# Nanobody substitutions against a Burkholderiales peptidase

The target is a peptidase S24/S26A/S26B/S26C domain-containing protein from Burkholderiales.

Target sequence: MFGLGAPSPFDRNVVPAEIGRRKIPVISYVQAGRMTEMRTPFSPSDVFEYLMTDLDLSDRAFALEIRGKSMEPEFREGDHAIFEPAVPARPGDYVVAKNGGDEATFKKYRPRGISATGQEIFELSPLNDDFPTLRSDTQQLTVIAVLVEHRRYIRR

Starting nanobody, numbered sequentially: QVQLVESGGGLVQAGGSLTLSCVASGRTFIINIMGWFRQAPGKEREFVAAISTSSGYTNYADSVKGRFTISRDDAKNTVYLQMNSLKPEETAVYYCAARDWANLGSGNNPYSYWGQGTQVTVSS

In silico complex, binder last:
């Protein structure tokens, strides 16, 4: 069958519906760190650029450009990563989290136990062994969003 | 939305045993931790035991360690609290509670879902 949408073998006059396809805003790590369980999505003025994805993501999904070396070798500076706040984190997922301030960080989520008061104990681990693991029992950590897509640019 | 329903409470003699059950229903895939809390008359609600739904880690309040065991049946979305060697001071309403992934953090993240409670009475 030639053509999509149009009722002619050679005539196409429609654009496919954007079902499961979204523009994902690339934002700063500071903006990501301010993103909590908040009701309001980001303002368009906070956006550096947009990525297109086929994933069916929530209105709160966002992207970051990978900075630093803590997640090498798998994630390198200049890569893009897409995160979903509405997806539950599982052991071994990669997450964006904030520490005691508003600053976001990108690490591997590793549950470690439950405290004597019923609170989760977890680590945020770098993939690069030269960088320290962040621990929920030594500092305040809040998981913001789960990695759902990674883009590594080979010839850019 | 998650709903939690407790059962298994009742009257038991000191030194006896009871098993509490908590069935979760609704959007149960969002649950990170299920646990038990209790509240005696005139006292604040206190933590008893919890289990992680993904990792299986457990922990207990110091006062119940070695006597209480929390477990879960994933197929039934059910958490159990086996209470052995019960003491009269453990008379309380026992509440099942659950915490979802949206509250995942190191601080005092609340258990967002609560059952209506089940009475446990330990006679001396």
């Amino acid at each position: 069958m030639f053509g999509l949408g149009a009722p002619s073998p050679f005539d196409r006059n429609v654009v496919p519906a954007e079902i499961g396809r979204r523009k994902i805003p690339v934002i700063s790590y500071v903006q990501a760190g301010r993103m909590t369980e908040m009701r309001t999505p980001f303002s368009p003025s906070d956006v550096f650029e947009y990525l297109m994805t086929d994933l069916d993501l929530s209105d709160r999904a966002f992207a970051l450009e990978i900075r630093g070396k803590s997640m090498e070798p798998e994630f390198r500076e200049g890569d893009h990563a897409i995160f979903e706040p509405a997806v539950p984190a599982r052991p071994g997922d990669y997450v964006v989290a904030k520490n005691g301030g508003d600053e976001a960080t990108f690490k591997k989520y590793r549950p470690r136990g439950i405290s004597a008061t019923g609170q989760e104990i977890f680590e945020l681990s770098p993939l690069n062994d030269d960088f320290p693991t962040l621990r929920s029992d030594t500092q305040q950590l809040t998981v913001i969003a789960v990695l759902v897509e990674h883009r590594r640019y080979i010839r850019r | 939305q998650v709903q939690l329903v407790e059962s298994g409470g009742g009257l038991v003699q000191a030194g006896g045993s009871l098993t509490l059950s908590c069935v979760a229903s609704g959007r149960t895939f969002i649950i990170n931790i299920m646990g038990w809390f209790r509240q005696a008359p005139g006292k604040e609600r206190e933590f008893v035991a919890a289990i992680s739904t993904s990792s299986g880690y457990t922990n207990y309040a110091d006062s119940v360690k070695g006597r209480f065991t929390i477990s879960r049946d994933d197929a039934k979305n059910t958490v159990y609290l086996q209470m052995n060697s019960l003491k009269p001071e453990e008379t309380a309403v026992y509440y099942c509670a659950a915490r979802d992934w949206a509250n995942l953090g190191s601080g005092n993240n609340p258990y967002s879902y609560w059952g209506q409670g089940t009475q446990v009475t330990v006679s001396s």

All structures and effects described here are computed predictions, not experimental measurements.

## CDR2 and the neighbouring loops

How does F29Y/S54R/Y57I alter the way the binder recognises the target?

Prediction: Recognition worsens greatly. In the parent sequence, F29 rests on target P88, S54 on target P91, and Y57 on target R112 and G113. The mutant has no reliable pose, so the damage cannot be traced to any one substitution.

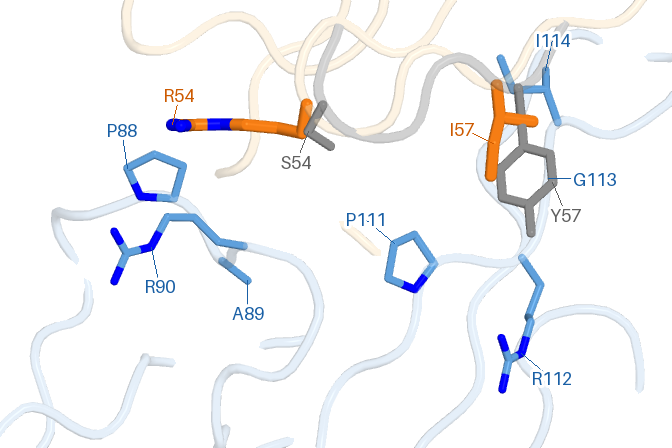
Y57I and S54R with target P88–R90 and P111–I114, showing old side chains in gray, new ones in orange and target residues in blue. Only one of the repeated predictions is pictured each time, with dashes for its possible hydrogen bonds; the text counts only contacts that most of the models share.

Would N32R/W101M/N109H tighten or loosen the grip on the target?

Prediction: Loosen it. Binder position 32, formerly almost out of contact, gains a salt bridge to target E120 and hydrogen bonds to target Y109 and the A89 backbone. M101 lies along target P85–P88, where tryptophan covered P88 and A89, and the binder's H109 backbone bonds to target Q119. Although binder I33 leaves target I114, these largely favorable-looking changes do not explain the decline.

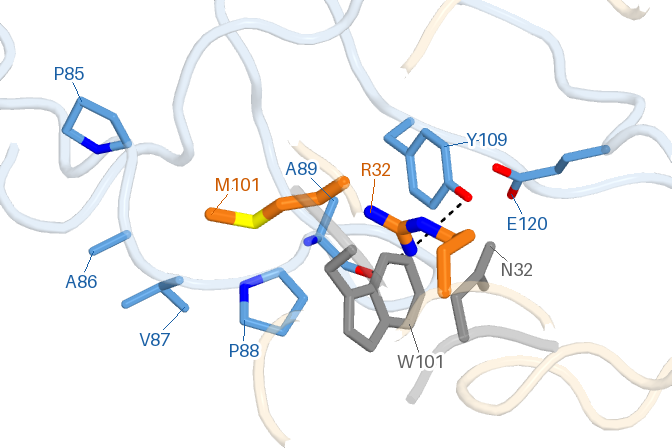
W101M and N32R with target P85–A89, Y109 and E120.

Before I order Y57L/S106Q, does it hurt binding?

Prediction: Yes, binding suffers. L57 keeps the tyrosine's contacts with target R112 and G113 and adds P111. In CDR3, however, S106 packed on target S136 and hydrogen-bonded to the Q139 and L141 backbones, whereas the longer glutamine finds no stable partner. That is the most visible cost, though neither substitution is tested alone.

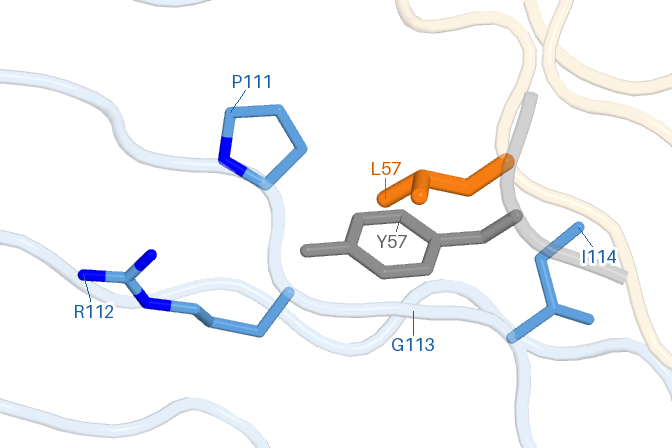
Y57L with target P111–I114.

What does N32D/N59L do to recognition?

Prediction: Recognition worsens greatly, leaving no dependable pose. Binder N59 hydrogen-bonds to the backbone of target I114 and S115, which a leucine side chain cannot do. D32 also puts a negative charge where asparagine grazed target E120. Either could be responsible.

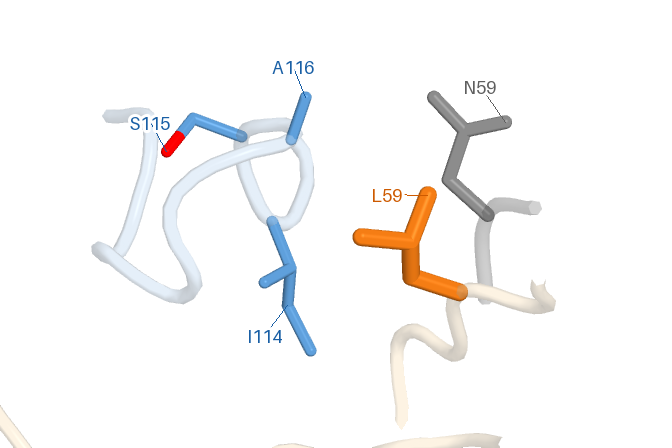
N59L with target I114–A116.

## CDR1, CDR3 and the hydrophobic patches

Would F29I/L104Y tighten or loosen the grip?

Prediction: Neither, likely. I29 only brushes target P88, on which phenylalanine packed. Y104 stays against target V143 but loses leucine's backbone hydrogen bond there and its contact with target Y109. A new hydrogen bond from binder N32 to target E120 may partly compensate. The parent sequence stands.

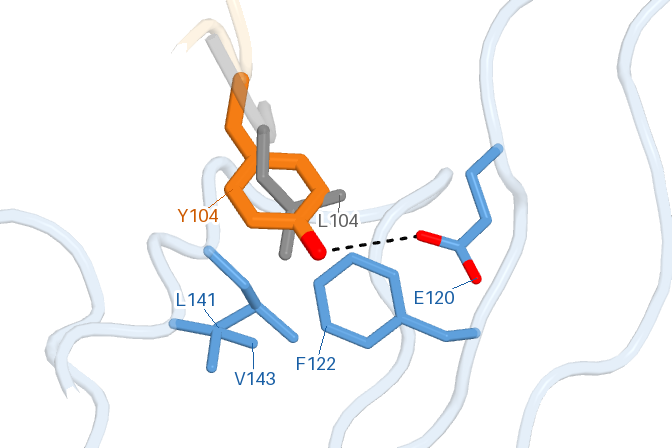
L104Y with target E120, F122, L141 and V143, the old binder overlaid on the new pose.

Does ordering N32L/A102P mean giving up binding?

Prediction: No, it actually helps. L32 packs on target E120, which asparagine hardly reached. P102 grazes target T142, where alanine had no steady contact, and binder Y57 extends onto target P111. Proline may help by stiffening CDR3, but the credit belongs to the pair. This mutant becomes the parent sequence.

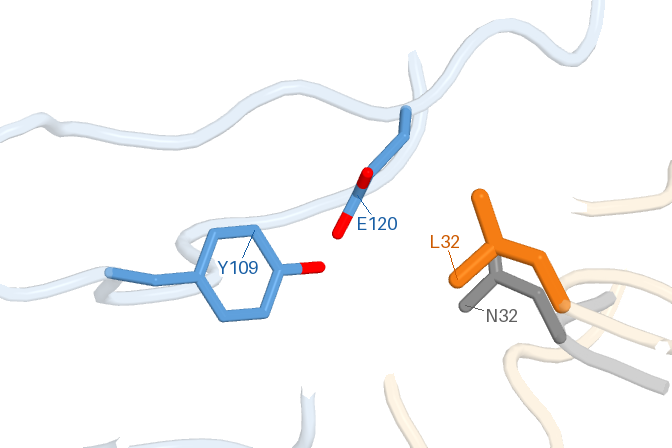
N32L with target Y109 and E120.

How does I51V/R99L alter recognition?

Prediction: Recognition improves. Binder position 51 scarcely touches target I114 with either side chain. R99, which began in a salt bridge with target E120, by now only skims Q119, and L99 skims G118 and Q119. The binder's N109 backbone gains a hydrogen bond to target Q119. Removing a charge that has lost its target partner may help, though the contacts explain little. Both substitutions carry forward.

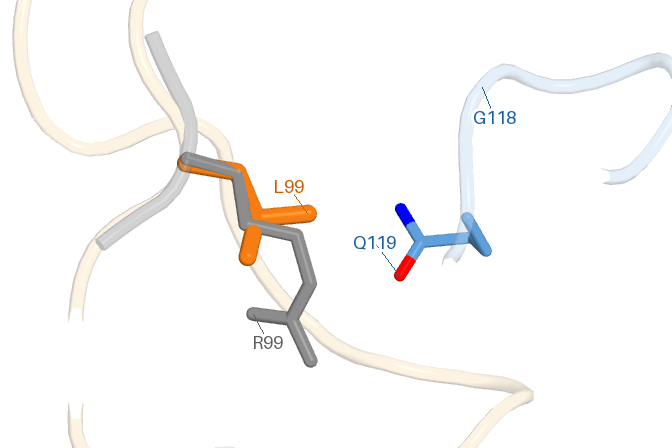
R99L with target G118 and Q119.

Is the grip tighter or looser with L32I/L104Y/S106N?

Prediction: Probably neither. In the current parent sequence, L32 merely brushes target P88 and A89, and L104 brushes target T142. I32 and Y104 settle onto P88 and T142 respectively, while N106 loosens serine's packing on target S136. The gains and the loss may cancel, and nothing is kept.

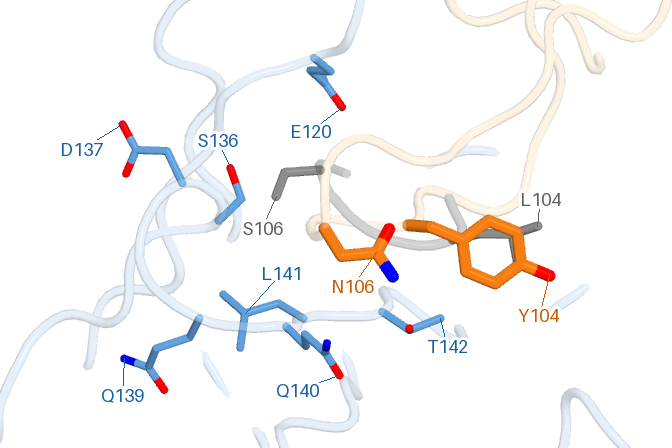
L104Y and S106N with target E120, S136, D137 and Q139–T142.

Before L104M/G105V/S106Q goes on the order sheet, does it hurt binding?

Prediction: Yes, binding suffers. This stretch of CDR3 leaves target S136, L141 and T142. M104 packs instead on target M35 and I144, V105 has no lasting contact, and Q106 grazes target T36. Replacing a flexible glycine with a branched valine may reshape the loop, though S106Q also appeared in an earlier unfavorable mutant.

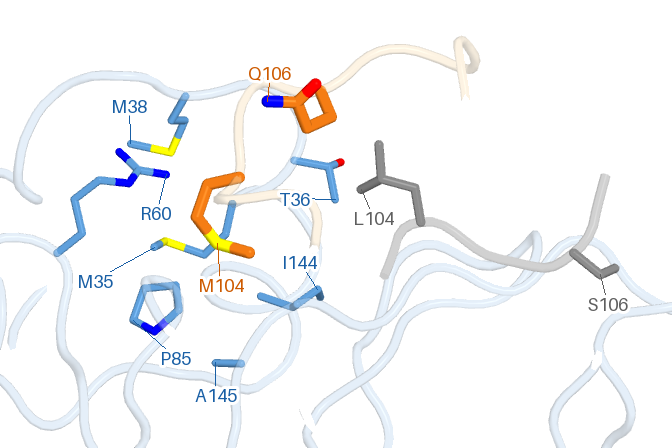
L104M and S106Q with target M35, T36, M38, P85, I144 and A145, the old binder overlaid on the new pose.

How does recognition respond to F29D/W101A?

Prediction: Recognition improves, and the pose shifts. W101 spanned target V87–A89, V143 and I144 and bonded to the P85 backbone, whereas A101 touches only P88. Yet binder P102 now packs on target A89 and Y109, and binder Y57 reaches target I114. D29 trades phenylalanine's faint contacts for a hydrogen bond from its backbone to target R90. Removing the bulky ring plausibly lets the loops reseat, although its effect is not isolated. This is the new parent sequence.

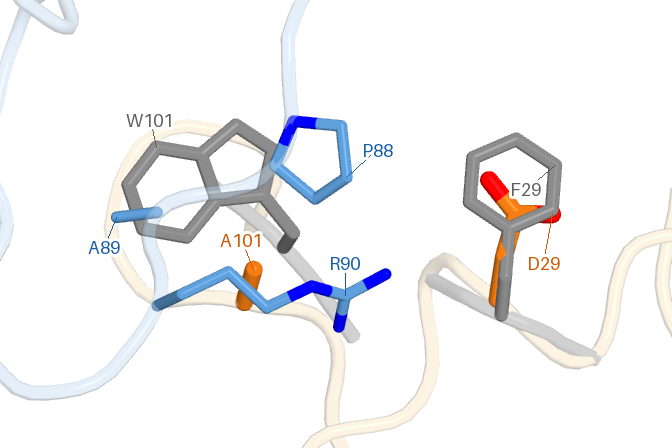
W101A and F29D with target P88–R90, the old binder overlaid on the new pose.

## The target's P111–I114 strand and adjoining loop

Would I33T/S55Y/D100L tighten or loosen the grip?

Prediction: Tighten it. S55 hardly reached target P111, but Y55 packs on both P91 and P111, and aromatic rings generally sit well against prolines. T33 gives up most of isoleucine's contact with target I114 and E120, while binder S52 gains I114 and binder S54 moves from P91 to P111. Binder position 100 has no steady contact before or after. Y55 is the most visible gain, and all three substitutions carry forward.

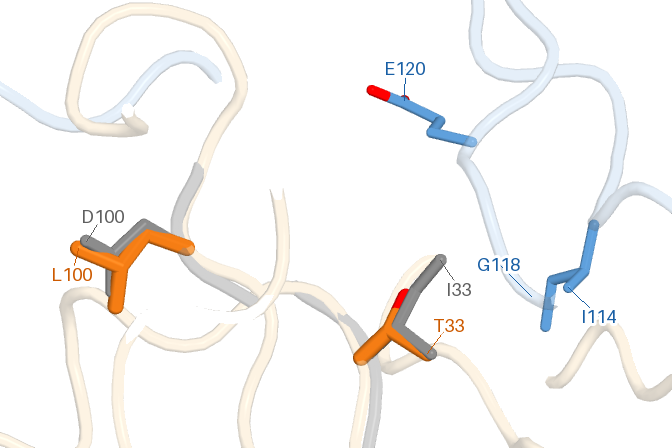
I33T and D100L with target I114, G118 and E120.

If I order I30M/Y57N, should I expect weaker binding?

Prediction: Yes, much weaker. M30 turns a light touch on target P88 into packing. However, Y57 covered target P111–I114 and hydrogen-bonded to the R112 backbone, while N57 reaches only G113. Binder S52, S54 and N103 also lose packing, suggesting that the tyrosine helps seat its surroundings.

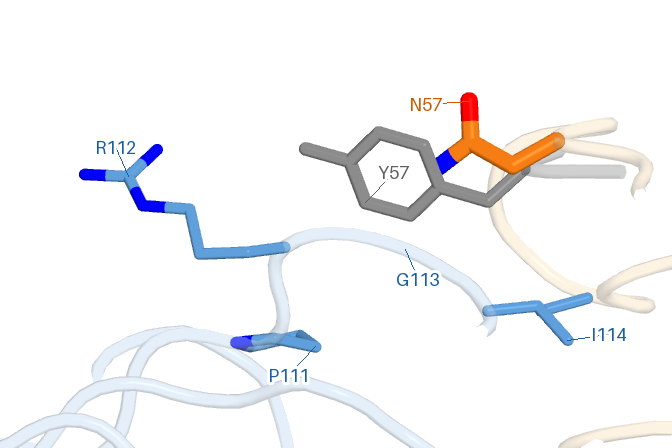
Y57N with target P111–I114.

How does Y57H/P102F change recognition?

Prediction: Recognition worsens greatly, with a shifted pose. The smaller H57 ring retains only target R112 and G113. F102 lies on target A86–P88, abandoning proline's place against A89, Y109 and V143. Binder D29 loses its bond to target R90, and binder N103 its bonds to the target P85 and V87 backbones. Both CDR2 and CDR3 are disturbed, so the blame cannot be divided.

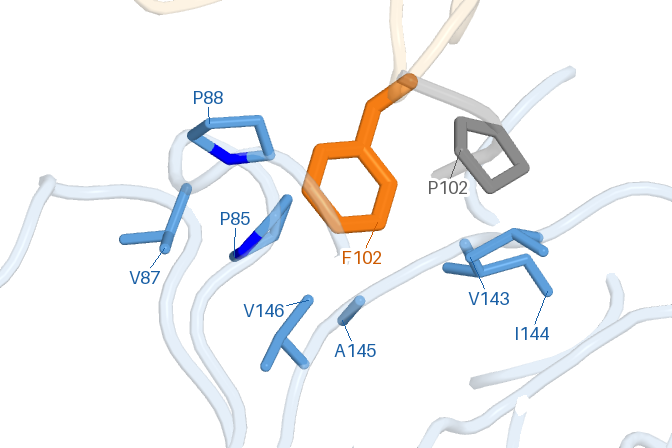
P102F with target P85, V87, P88 and V143–V146, the old binder overlaid on the new pose.

Would L32Y/T33V/N103T make the grip firmer or weaker?

Prediction: Far weaker. Y32 adds target P111 to leucine's contact with E120, V33 packs more closely on target I114, and binder D29 gains a salt bridge to target R90. But N103 hydrogen-bonded to the backbone of target P85, V87 and A89 and packed on V143 and I144, while the shorter T103 only rests on P88. Binder Y55 also loses its target prolines. These losses apparently outweigh the gains.

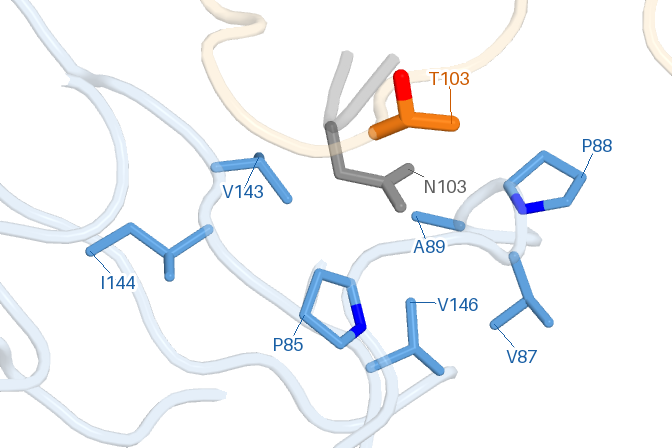
N103T with target P85, V87–A89, V143, I144 and V146.

## Contacts with the target backbone

Before I order N59Y/P102M/N103F, does it cost any binding?

Prediction: Yes, a great deal, and no credible pose emerges. Binder N59 and N103 both offer amides to exposed target backbone, at I114–S115 and in the P85–A89 loop respectively. Aromatic rings probably cannot reproduce that geometry. M102 also replaces the rigid proline that sat against target A89, Y109 and V143.

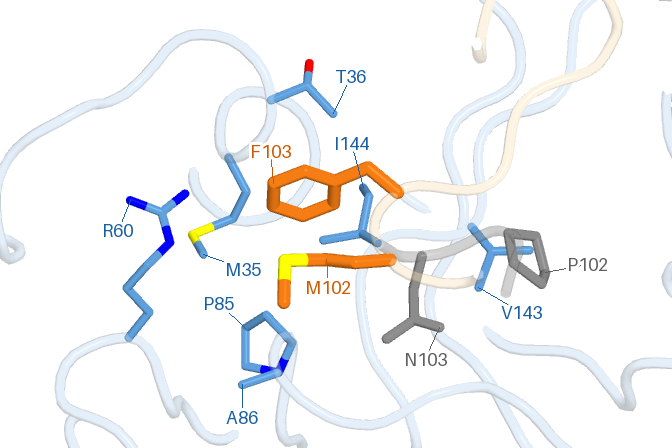
N103F and P102M with target M35, T36, R60, P85, A86, V143 and I144.

How does Y55K/Y111Q alter recognition?

Prediction: Recognition worsens greatly, and the pose becomes unreliable. Binder Y55 covered target P91 and P111, while binder Y111 packed on target G118 and bonded to its backbone. Flexible polar side chains likely replace these flat rings poorly, though their separate effects are unknown.

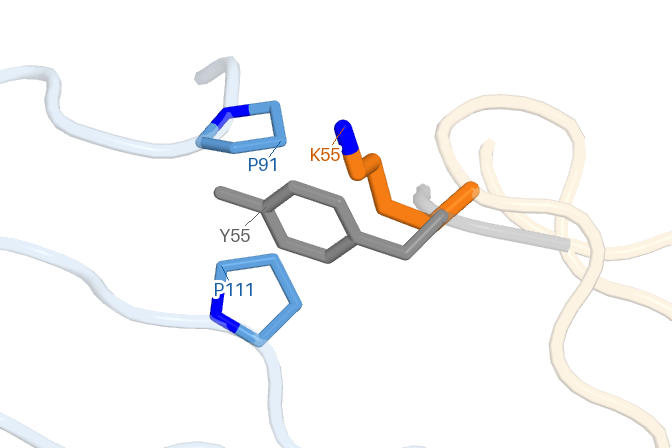
Y55K with target P91 and P111, the mutant overlaid on the parent sequence's pose.

Would Y55T/N59Y tighten or loosen the grip?

Prediction: Loosen it sharply. T55 keeps target P111 but loses P91. Y59 still packs on target I114, without asparagine's hydrogen bonds to the I114 and S115 backbone, and binder S52 and Y57 come away from I114. As with the other mutants at position 59, the result suggests that hydrophobic bulk is no substitute for the amide.

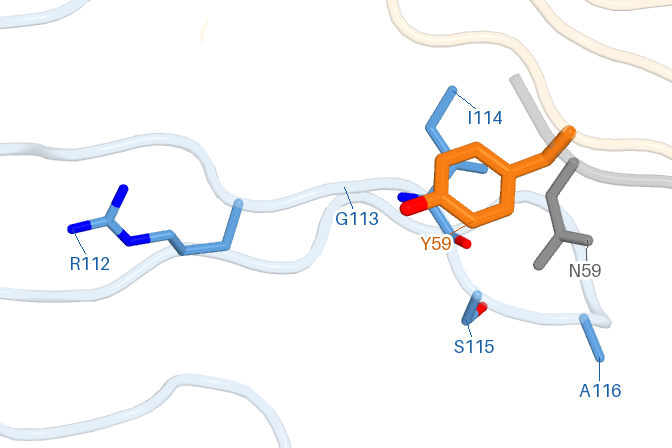
N59Y with target R112–A116.

Does D29E/Y57V/Y111K hurt binding if I put it on order?

Prediction: Yes, severely. E29 only grazes target P88 and R90, losing the backbone hydrogen bond. Binder V57 and K111 make no stable contact, where the tyrosines held target P111–I114 and G118. Framework F47 slides from target T117 and G118 to I114, suggesting a rearrangement that fails to replace those contacts.

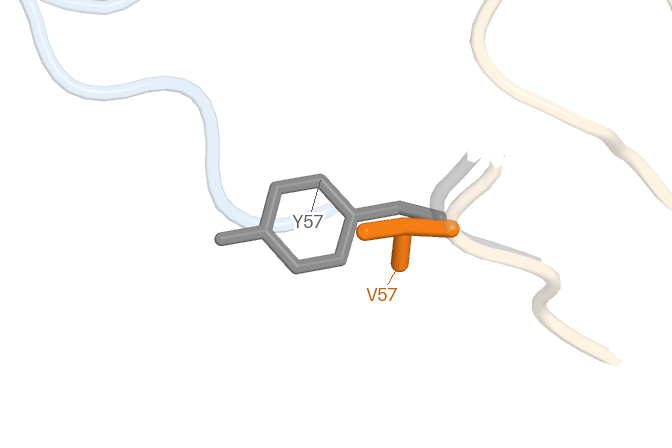
Y57V with the old binder overlaid on the new pose and no target residue near enough to draw.

## What the target asks of a binder

The best design is the parent sequence established by I33T/S55Y/D100L, which also carries F29D/N32L/I51V/R99L/W101A/A102P. Its modelled interface is confident, and it is predicted to bind far better than the starting nanobody.

Final sequence: QVQLVESGGGLVQAGGSLTLSCVASGRTDIILTMGWFRQAPGKEREFVAAVSTSYGYTNYADSVKGRFTISRDDAKNTVYLQMNSLKPEETAVYYCAALLAPNLGSGNNPYSYWGQGTQVTVSS

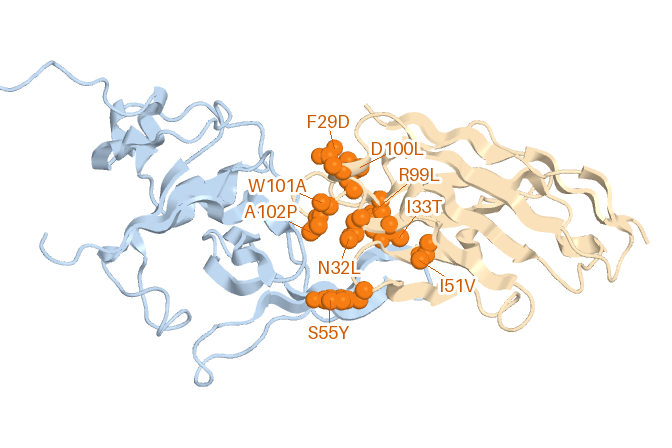
The whole final complex, with the target in pale blue, the binder in pale orange and side chains that differ from the start as orange spheres.

Because substitutions come in groups, preferences at single positions are inferences. Along the target's P111–G118 stretch, the predictions favor flat aromatics: binder Y55 over target P91 and P111, Y57 along P111–I114, F47 against A116–G118 and Y111 at G118. The binder's small A50, S52 and S54 fit around target I114 and P111, and its N59 amide bonds to the target's I114–S115 backbone.

At the target's P85–R90 loop and nearby V143 and I144, the predictions favor a compact CDR3 tip: small A101, rigid P102 and an N103 amide facing the target backbone. In CDR1, they favor D29 beside target R90 and a medium aliphatic residue at position 32. Binder position 104 is more forgiving, accepting tyrosine in earlier parent sequences.

The predictions disfavor replacing binder N59 or N103, exchanging the interface tyrosines for smaller or flexible side chains, putting bulk at 102, and using glutamine at 106. They also give no reason to chase salt bridges, since the mutants that add one to target E120 or R90 both fare worse overall.